# Side-chain replacements in a nanobody against a phage tail terminator

The target was an Aeromonas protein of the phage tail terminator family. Its binding site combined helical surfaces with an adjoining strand, and the binder was a 112-residue nanobody.

Target sequence: MLEAAIIKIIKTSLNIDAYLGMVPEKAKRPALAMLTLNTTCRGSIERTETQRRDVIITFKVHANSTMEAKQIQAKLTRLFGDNFFDQDGIDYRYEMITTVVGANDTFAGTDYTASVDVHFNITETPLQ

Starting nanobody sequence: EVQLVESGGGLVQAGGSLRLSCVASGITISNAIMAWYRQPPGNERDWVATIIDENTTYADSVKGRFTVSRDNAKNTLYLQMNSLEPEDTATYYCWDLNRNIWGQGTLVTVSS

Folding the sequences together gives this model.
């Protein structure tokens, strides 16, 4: 699963747990919520079973302070800003080209929240 | 030919120190996300430490005892391991996260 590969990249790179959709109430902070905003399939090459996808994911930072949230936002921007990752999932190899396409701060009296929007240009190749 | 080759493993007494090296050839690792993993006997690979640019992060079990560094001139990643415990016994692997390239591993055995 693509999201599992991305979670592994984040955990290995930043030692931060990431969760699909929402951070569980009892989860250790800091943590990330991952929200998929857009998915498109491109270049359906049925004979090779390789598929290309463009995915936009928002990473919402749940931190213990505003400063920590901004530090993690900066780390995500450096991690995914114009970068490349080749990762094995269970059933697929994922080749990812990443670009940061937006970053926002949310400080209006809620959890210390910052977000980073990342475009993933993905090539999925079956491992079998 | 692209390779990562670990070295520096061996047998060491508890409380001792070792420095592991990972030499890269066929690629330049200066701008790569590089990590150390370890696989204890009969277990899965566990994350140990990561270096991105000049920033380092560590698993809780090794913080304060292990230090990751790299020498860009030598294209080499290091893991300095101090205050070794028997629980640190494992095969240690270096990994280029960007390219998904693993070394062959080097065995560290820590005796009581």

Residues are numbered sequentially along each chain, not by an antibody scheme. Every structure and change in binding described here was computed, and none was measured.

At the start, the nanobody's CDR3 loop lay along the target's strand from Asn83 to Asp88. CDR1 touched the target's Phe85, while CDR2 reached the helical Thr12, Ser13 and Arg78. Each candidate was made from the best design so far and compared with it.

## Ala35 to Ser

The binder's Ala35, in CDR1, only grazed the target's Thr12. The replacement was predicted to enhance affinity and was kept.

Ser35 made no steady contact, but the binder's Trp47 and Thr57 gained hydrogen bonds to the target backbone at Thr12 and Ser13, while Tyr37 lost its bond to Thr12. The benefit may have come indirectly, through this rearrangement.

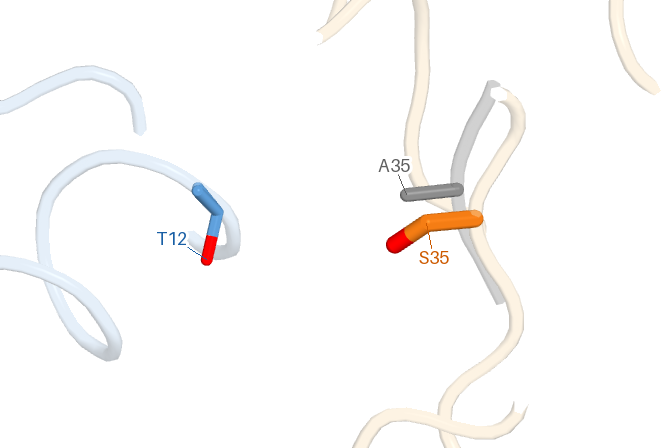
Ala35 to Ser near the target's Thr12, with the old side chain gray, the new one orange and target residues blue. Only one of the repeated predictions is pictured each time, with dashes for its possible hydrogen bonds; the description keeps to bonds found in a majority of the models.

## Asn55 to Trp

Asn55, in CDR2, had no steady contact with the target. The Trp variant was a stronger predicted binder and became the best design so far.

The new ring rested against the target's Lys75 and Arg78, and the binder's Ile52 also gained contact with Arg78. Both target residues have long hydrocarbon stems beneath their charges, which likely suited a broad aromatic ring.

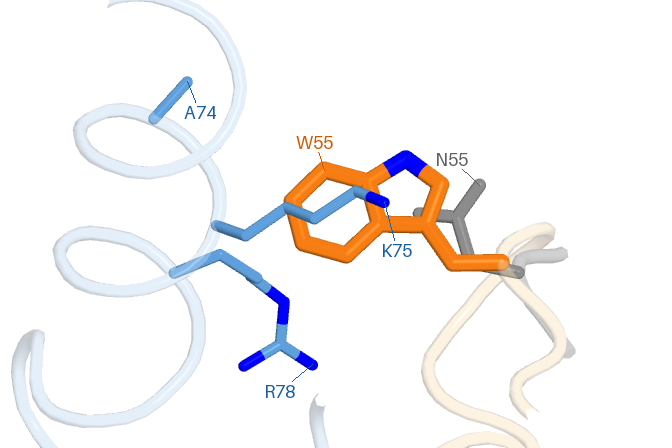
Asn55 to Trp beside the target's Ala74, Lys75 and Arg78.

## Asn100 to Val

Asn100, in CDR3, lay against the target's Asp86. Valine probably left the binder holding less tightly, by this prediction, and was dropped.

Val100 touched the target's Gln87 instead, and the binder lost contacts with Phe84 and Phe85. A branched, nonpolar side chain may have unsettled the loop beside this acidic stretch.

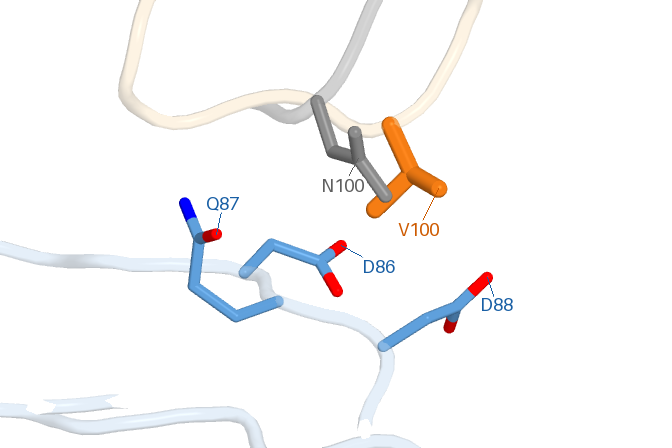
Asn100 to Val near the target's Asp86, Gln87 and Asp88.

## Ile52 to Leu

Ile52, in CDR2, touched the target's Arg78. The replacement was predicted to be roughly neutral for affinity, so Ile stayed.

Leu52 reached the target's Leu79 as well as Arg78, but the added contact brought no evident benefit.

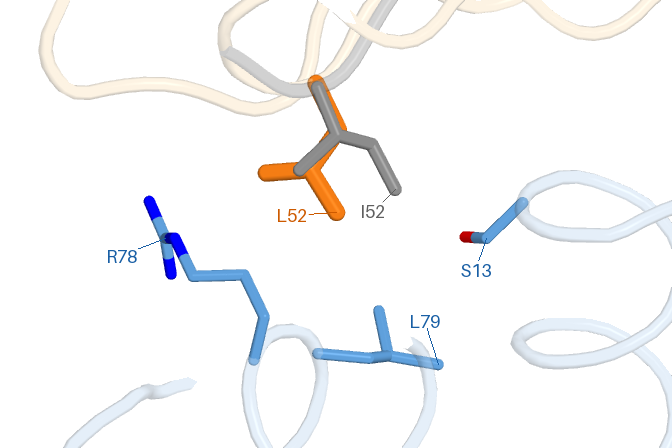
Ile52 to Leu near the target's Ser13, Arg78 and Leu79.

## Ala32 to Val

Ala32, in CDR1, made no steady target contact. The Val variant was about level with the best design so far in predicted binding and was not kept.

Val32 did not engage the target either, although the binder's Ile52 now touched the target's Leu79.

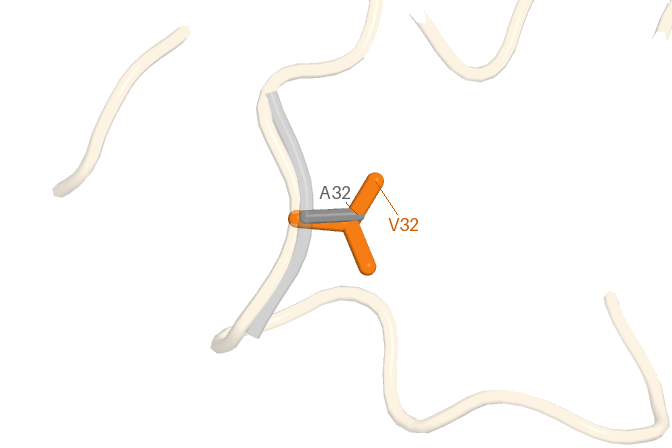
Ala32 to Val, with no target residue close enough to be drawn.

## Leu97 to Tyr

Leu97, in CDR3, touched the target's Phe85 and hydrogen-bonded through its backbone to Gln87. Tyrosine was expected to make binding much looser and was rejected.

Tyr97 contacted the target's Ile9, Thr12 and Phe85 and hydrogen-bonded to Thr12, but the backbone bond to Gln87 disappeared. The rigid ring may have fitted between helix and strand only by displacing the loop.

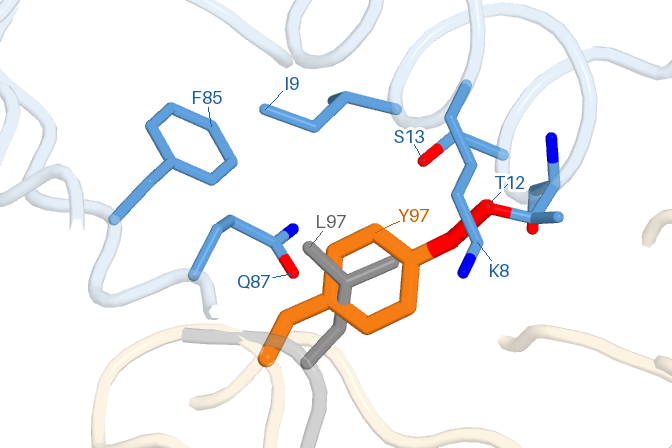
Leu97 to Tyr among the target's Ile9, Thr12, Phe85 and Gln87.

## Thr50 to Ala

Thr50, in CDR2, hydrogen-bonded to the backbone of the target's Thr12 and touched Ser13. Alanine was computed to be about affinity-neutral, and Thr remained.

Ala50 kept the contact with Ser13 but could not form the side-chain hydrogen bond, which therefore seemed dispensable.

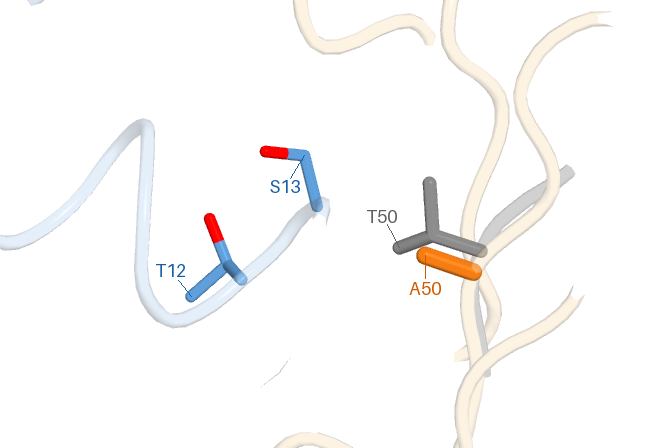
Thr50 to Ala beside the target's Thr12 and Ser13.

## Ile52 to Gln

Here the binder's Ile52, resting on the target's Arg78, gave way to a polar residue. The variant showed little difference in predicted binding and was set aside.

Gln52 hydrogen-bonded to the backbone of Arg78, apparently an even trade for the nonpolar contact.

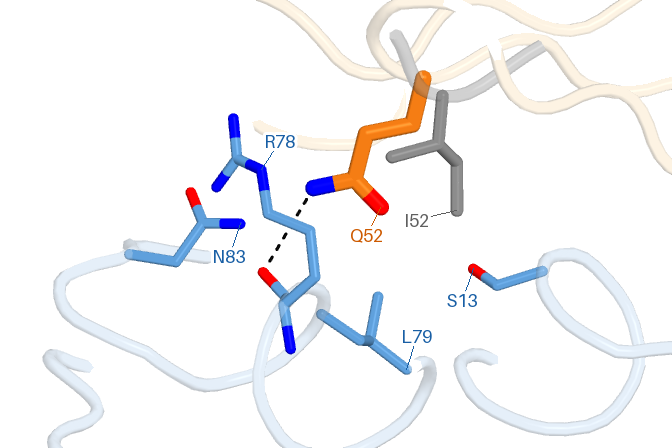
Ile52 to Gln near the target's Ser13, Arg78, Leu79 and Asn83.

## Ile33 to Thr

Ile33, in CDR1, sat against the target's Phe85. With threonine, the binder was predicted to hold far less tightly, and the candidate was discarded.

Thr33 merely brushed the target's Ser13 and Asn83. Its hydroxyl was probably a poor match for the nonpolar surroundings of Phe85 and Leu79.

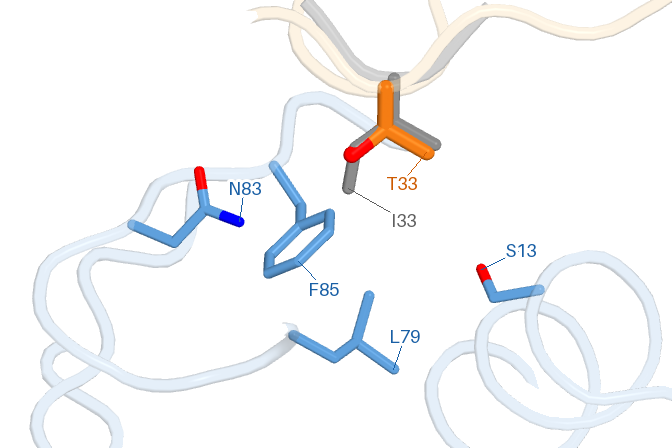
Ile33 to Thr near the target's Ser13, Leu79, Asn83 and Phe85.

## Ile33 to Phe, Asp53 to Asn, Thr57 to Gly and Tyr58 to Val

The binder's Ile33 touched the target's Phe85. In CDR2, Asp53 formed a salt bridge with Arg78, Thr57 lay along the target from Ser13 to Asn15, and the backbone of Tyr58 bonded to Asn15. The combination was predicted to reduce affinity sharply and was not kept.

The candidate could not be placed reliably on the target. Crowding at position 33, the lost charge or a loosened CDR2 might each have contributed.

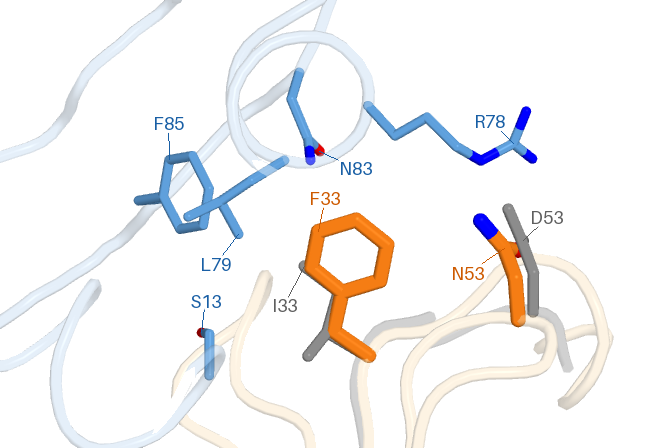
Ile33 to Phe and Asp53 to Asn, drawn with the target's Arg78, Leu79 and Phe85.

## Asn98 to Met

Asn98, in CDR3, hydrogen-bonded to the target's Asn83 and the Phe84 backbone, and paired backbone to backbone with Asp86. The Met variant was a comparable binder in the prediction, so Asn stayed.

Met98 preserved the backbone pairing and lay across the target's Asn83, Phe84 and Phe85. That packing plausibly offset the lost side-chain bonds.

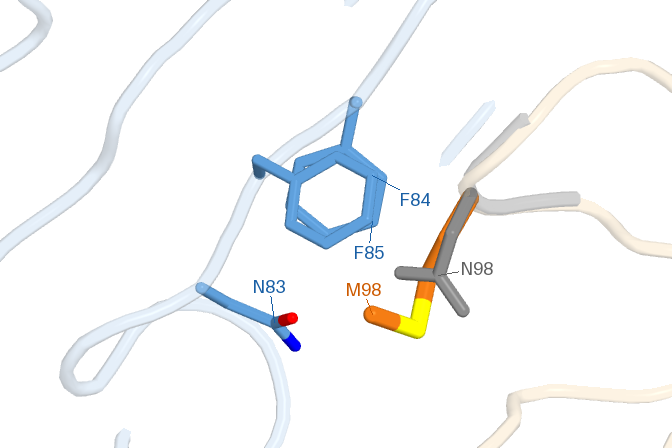
Asn98 to Met beside the target's Asn83, Phe84 and Phe85.

## Thr50 to Pro

The binder's Thr50 still bonded to the target's Thr12 backbone and touched Ser13. Proline was expected to loosen binding greatly and was dropped.

Pro50 touched both residues, but the binder's Trp47 and Thr57 lost their hydrogen bonds to the target backbone there. Since alanine had been tolerated, the likelier cause was proline distorting the binder's own strand.

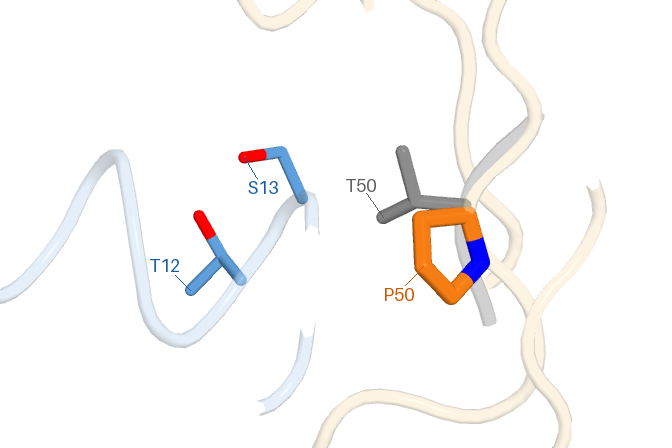
Thr50 to Pro beside the target's Thr12 and Ser13.

## Ala32 to Val, Ile33 to Val, Ile52 to Leu and Leu97 to Arg

The binder's Ala32 had no steady contact, Ile33 and Leu97 touched the target's Phe85, and Ile52 touched Arg78. Leu97 also made its backbone bond to Gln87. Together the replacements were predicted to enhance affinity, and all were carried forward.

Val32 now met the target's Phe84, Val33 met Ser13, and Leu52 covered Arg78 and Leu79. Arg97 hydrogen-bonded to Thr12, Gln87 and the Asp86 backbone, so its flexible chain and polar tip may have bridged helix and strand well. The binder's Asn31 gained a backbone bond to Arg78 and its Asn98 reached Phe85, while Trp47 and Thr50 lost their bonds to Thr12. Val32 and Leu52 had each been neutral alone, but no single replacement could be credited.

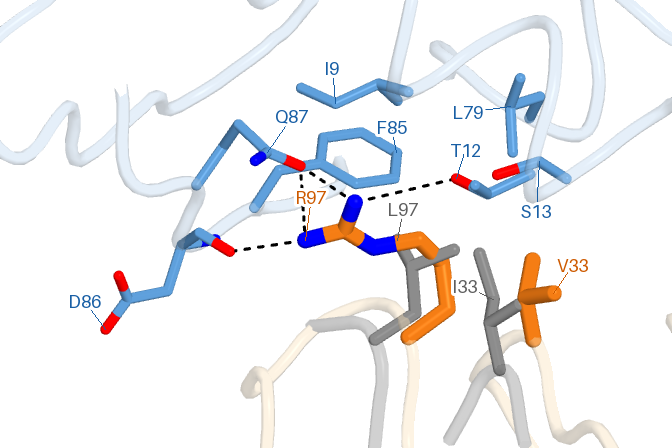
Leu97 to Arg and Ile33 to Val near the target's Thr12, Ser13, Phe85, Asp86 and Gln87.

## Val32 to Ala, Val33 to Ile, Trp55 to Ser and Arg97 to Leu

The binder's Val32 touched the target's Phe84, Val33 touched Ser13, Trp55 covered Lys75 and Arg78, and Arg97 linked Thr12 to the strand. This variant was a much weaker predicted binder and was rejected.

Ala32 and Ser55 made no steady contacts, while Ile33 and Leu97 returned to the target's Phe85. The candidate undid most of the preceding changes and removed the tryptophan ring, and both losses probably mattered.

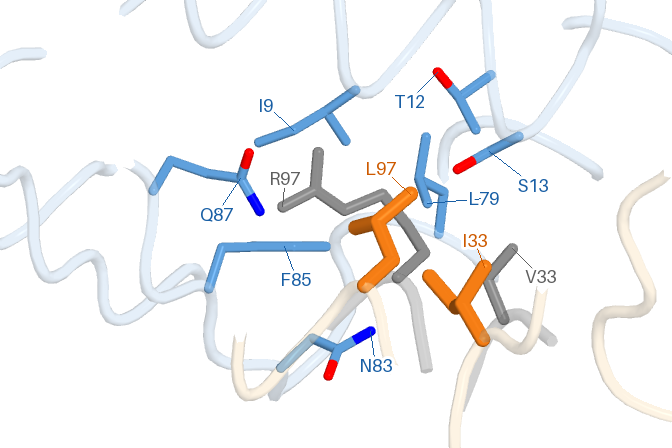
Arg97 to Leu and Val33 to Ile near the target's Ile9, Thr12, Phe85 and Gln87.

## Asn31 to Lys, Val33 to Ile, Leu52 to Asp and Trp55 to Met

The binder's Asn31, Leu52 and Trp55 all engaged the target's Arg78, and Val33 touched Ser13. These replacements were predicted to leave binding far looser, and none was kept.

Asp52 formed a salt bridge with Arg78 but gave up the target's Leu79. Met55 reached only Lys75, Lys31 had no steady contact, and Ile33 moved to Phe85. The new charge pair apparently could not make up for the lost coverage of this helix, though the causes could not be separated.

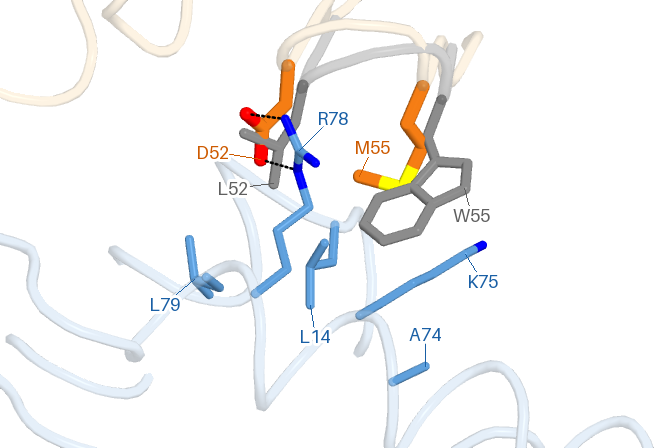
Trp55 to Met and Leu52 to Asp near the target's Lys75, Arg78 and Leu79.

## Asn31 to Ala, Leu52 to Ile, Asp53 to Glu and Thr57 to Trp

The binder's Asn31, Leu52 and Asp53 gathered around the target's Arg78, while Thr57 no longer made steady contact. The set was computed to be strongly affinity-reducing and was discarded.

Ile52 kept leucine's contacts, but Ala31 and Glu53 lost hold of Arg78. Trp57 reached the target's Leu14 and Lys75 as the binder's Trp55 lost Lys75. The missing salt bridge and competition between the rings were both plausible causes.

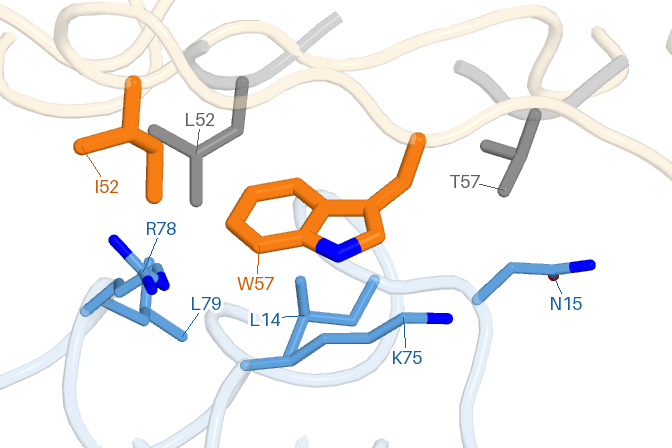
Leu52 to Ile and Thr57 to Trp near the target's Leu14, Lys75, Arg78 and Leu79.

## Asn31 to Arg

Asn31, in CDR1, hydrogen-bonded through its backbone to the target's Arg78. The Arg variant was a weaker predicted binder, so Asn remained.

Arg31 only skimmed Arg78, and the binder's Asn98 and Arg99 no longer rested against the target's Phe84. Repulsion between Arg31 and Arg78 may have shifted the loops.

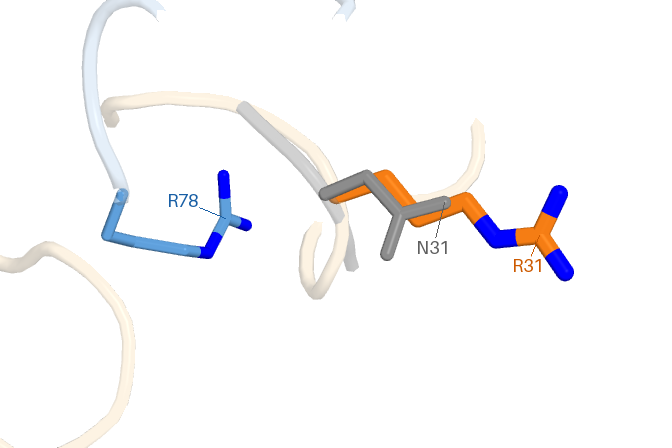
Asn31 to Arg beside the target's Arg78.

## Asn100 to Lys

The binder's Asn100 still lay against the target's Asp86. Lysine was expected to leave the binder holding much less tightly and was not kept.

Lys100 formed salt bridges with the target's Asp86 and Asp88 but also came close to its Arg93. Repulsion from that like charge may have outweighed the attraction, and exposed salt bridges often contribute little.

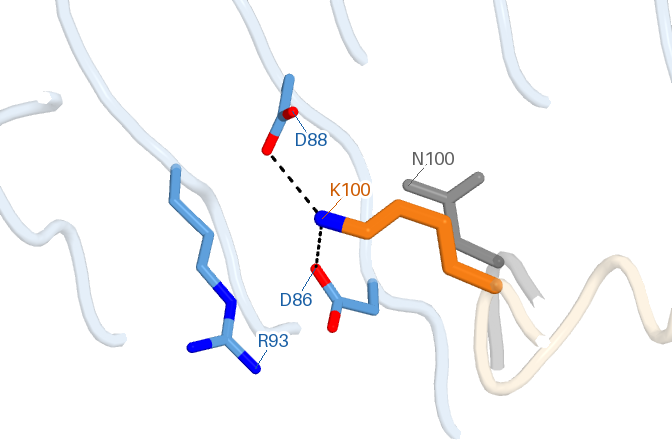
Asn100 to Lys among the target's Asp86, Asp88 and Arg93.

## The final design

The best design overall carried Ala32 to Val, Ile33 to Val, Ala35 to Ser, Ile52 to Leu, Asn55 to Trp and Leu97 to Arg. It was predicted to bind far better than the starting nanobody, with a confidently modelled interface.

Final nanobody sequence: EVQLVESGGGLVQAGGSLRLSCVASGITISNVVMSWYRQPPGNERDWVATILDEWTTYADSVKGRFTVSRDNAKNTLYLQMNSLEPEDTATYYCWDRNRNIWGQGTLVTVSS

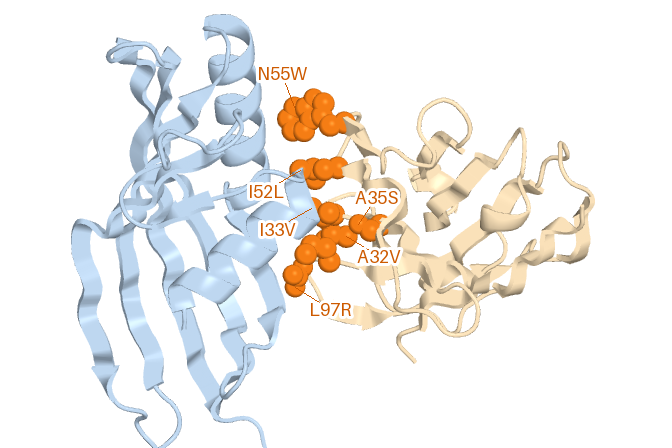
The final complex, with the target pale blue, the binder pale orange and the changed side chains as orange spheres.

## What the predictions favored for this target

At the target's Lys75, Arg78 and Leu79, the predictions favored broad coverage, with Trp at binder position 55 as the clearest direct gain. Asp53 supplied a salt bridge, though it was never replaced alone, and position 52 accepted Ile, Leu or Gln.

Along the target's strand, they favored CDR3 backbone pairing with Asp86, with Asn or Met at binder position 98 and a small, neutral, polar Asn at 100. Arg97 linked this strand to the target's Thr12, but was supported only in combination with Val32, Val33 and Leu52. Position 33 appeared to need a modest nonpolar side chain, and Ser35 seemed to help indirectly.

The replacements to avoid in the binder were Arg at 31, Thr at 33, Pro at 50, Tyr at 97, and Val or Lys at 100. New contacts, even salt bridges, did not ensure better predicted binding when they disturbed existing bonds or brought like charges together.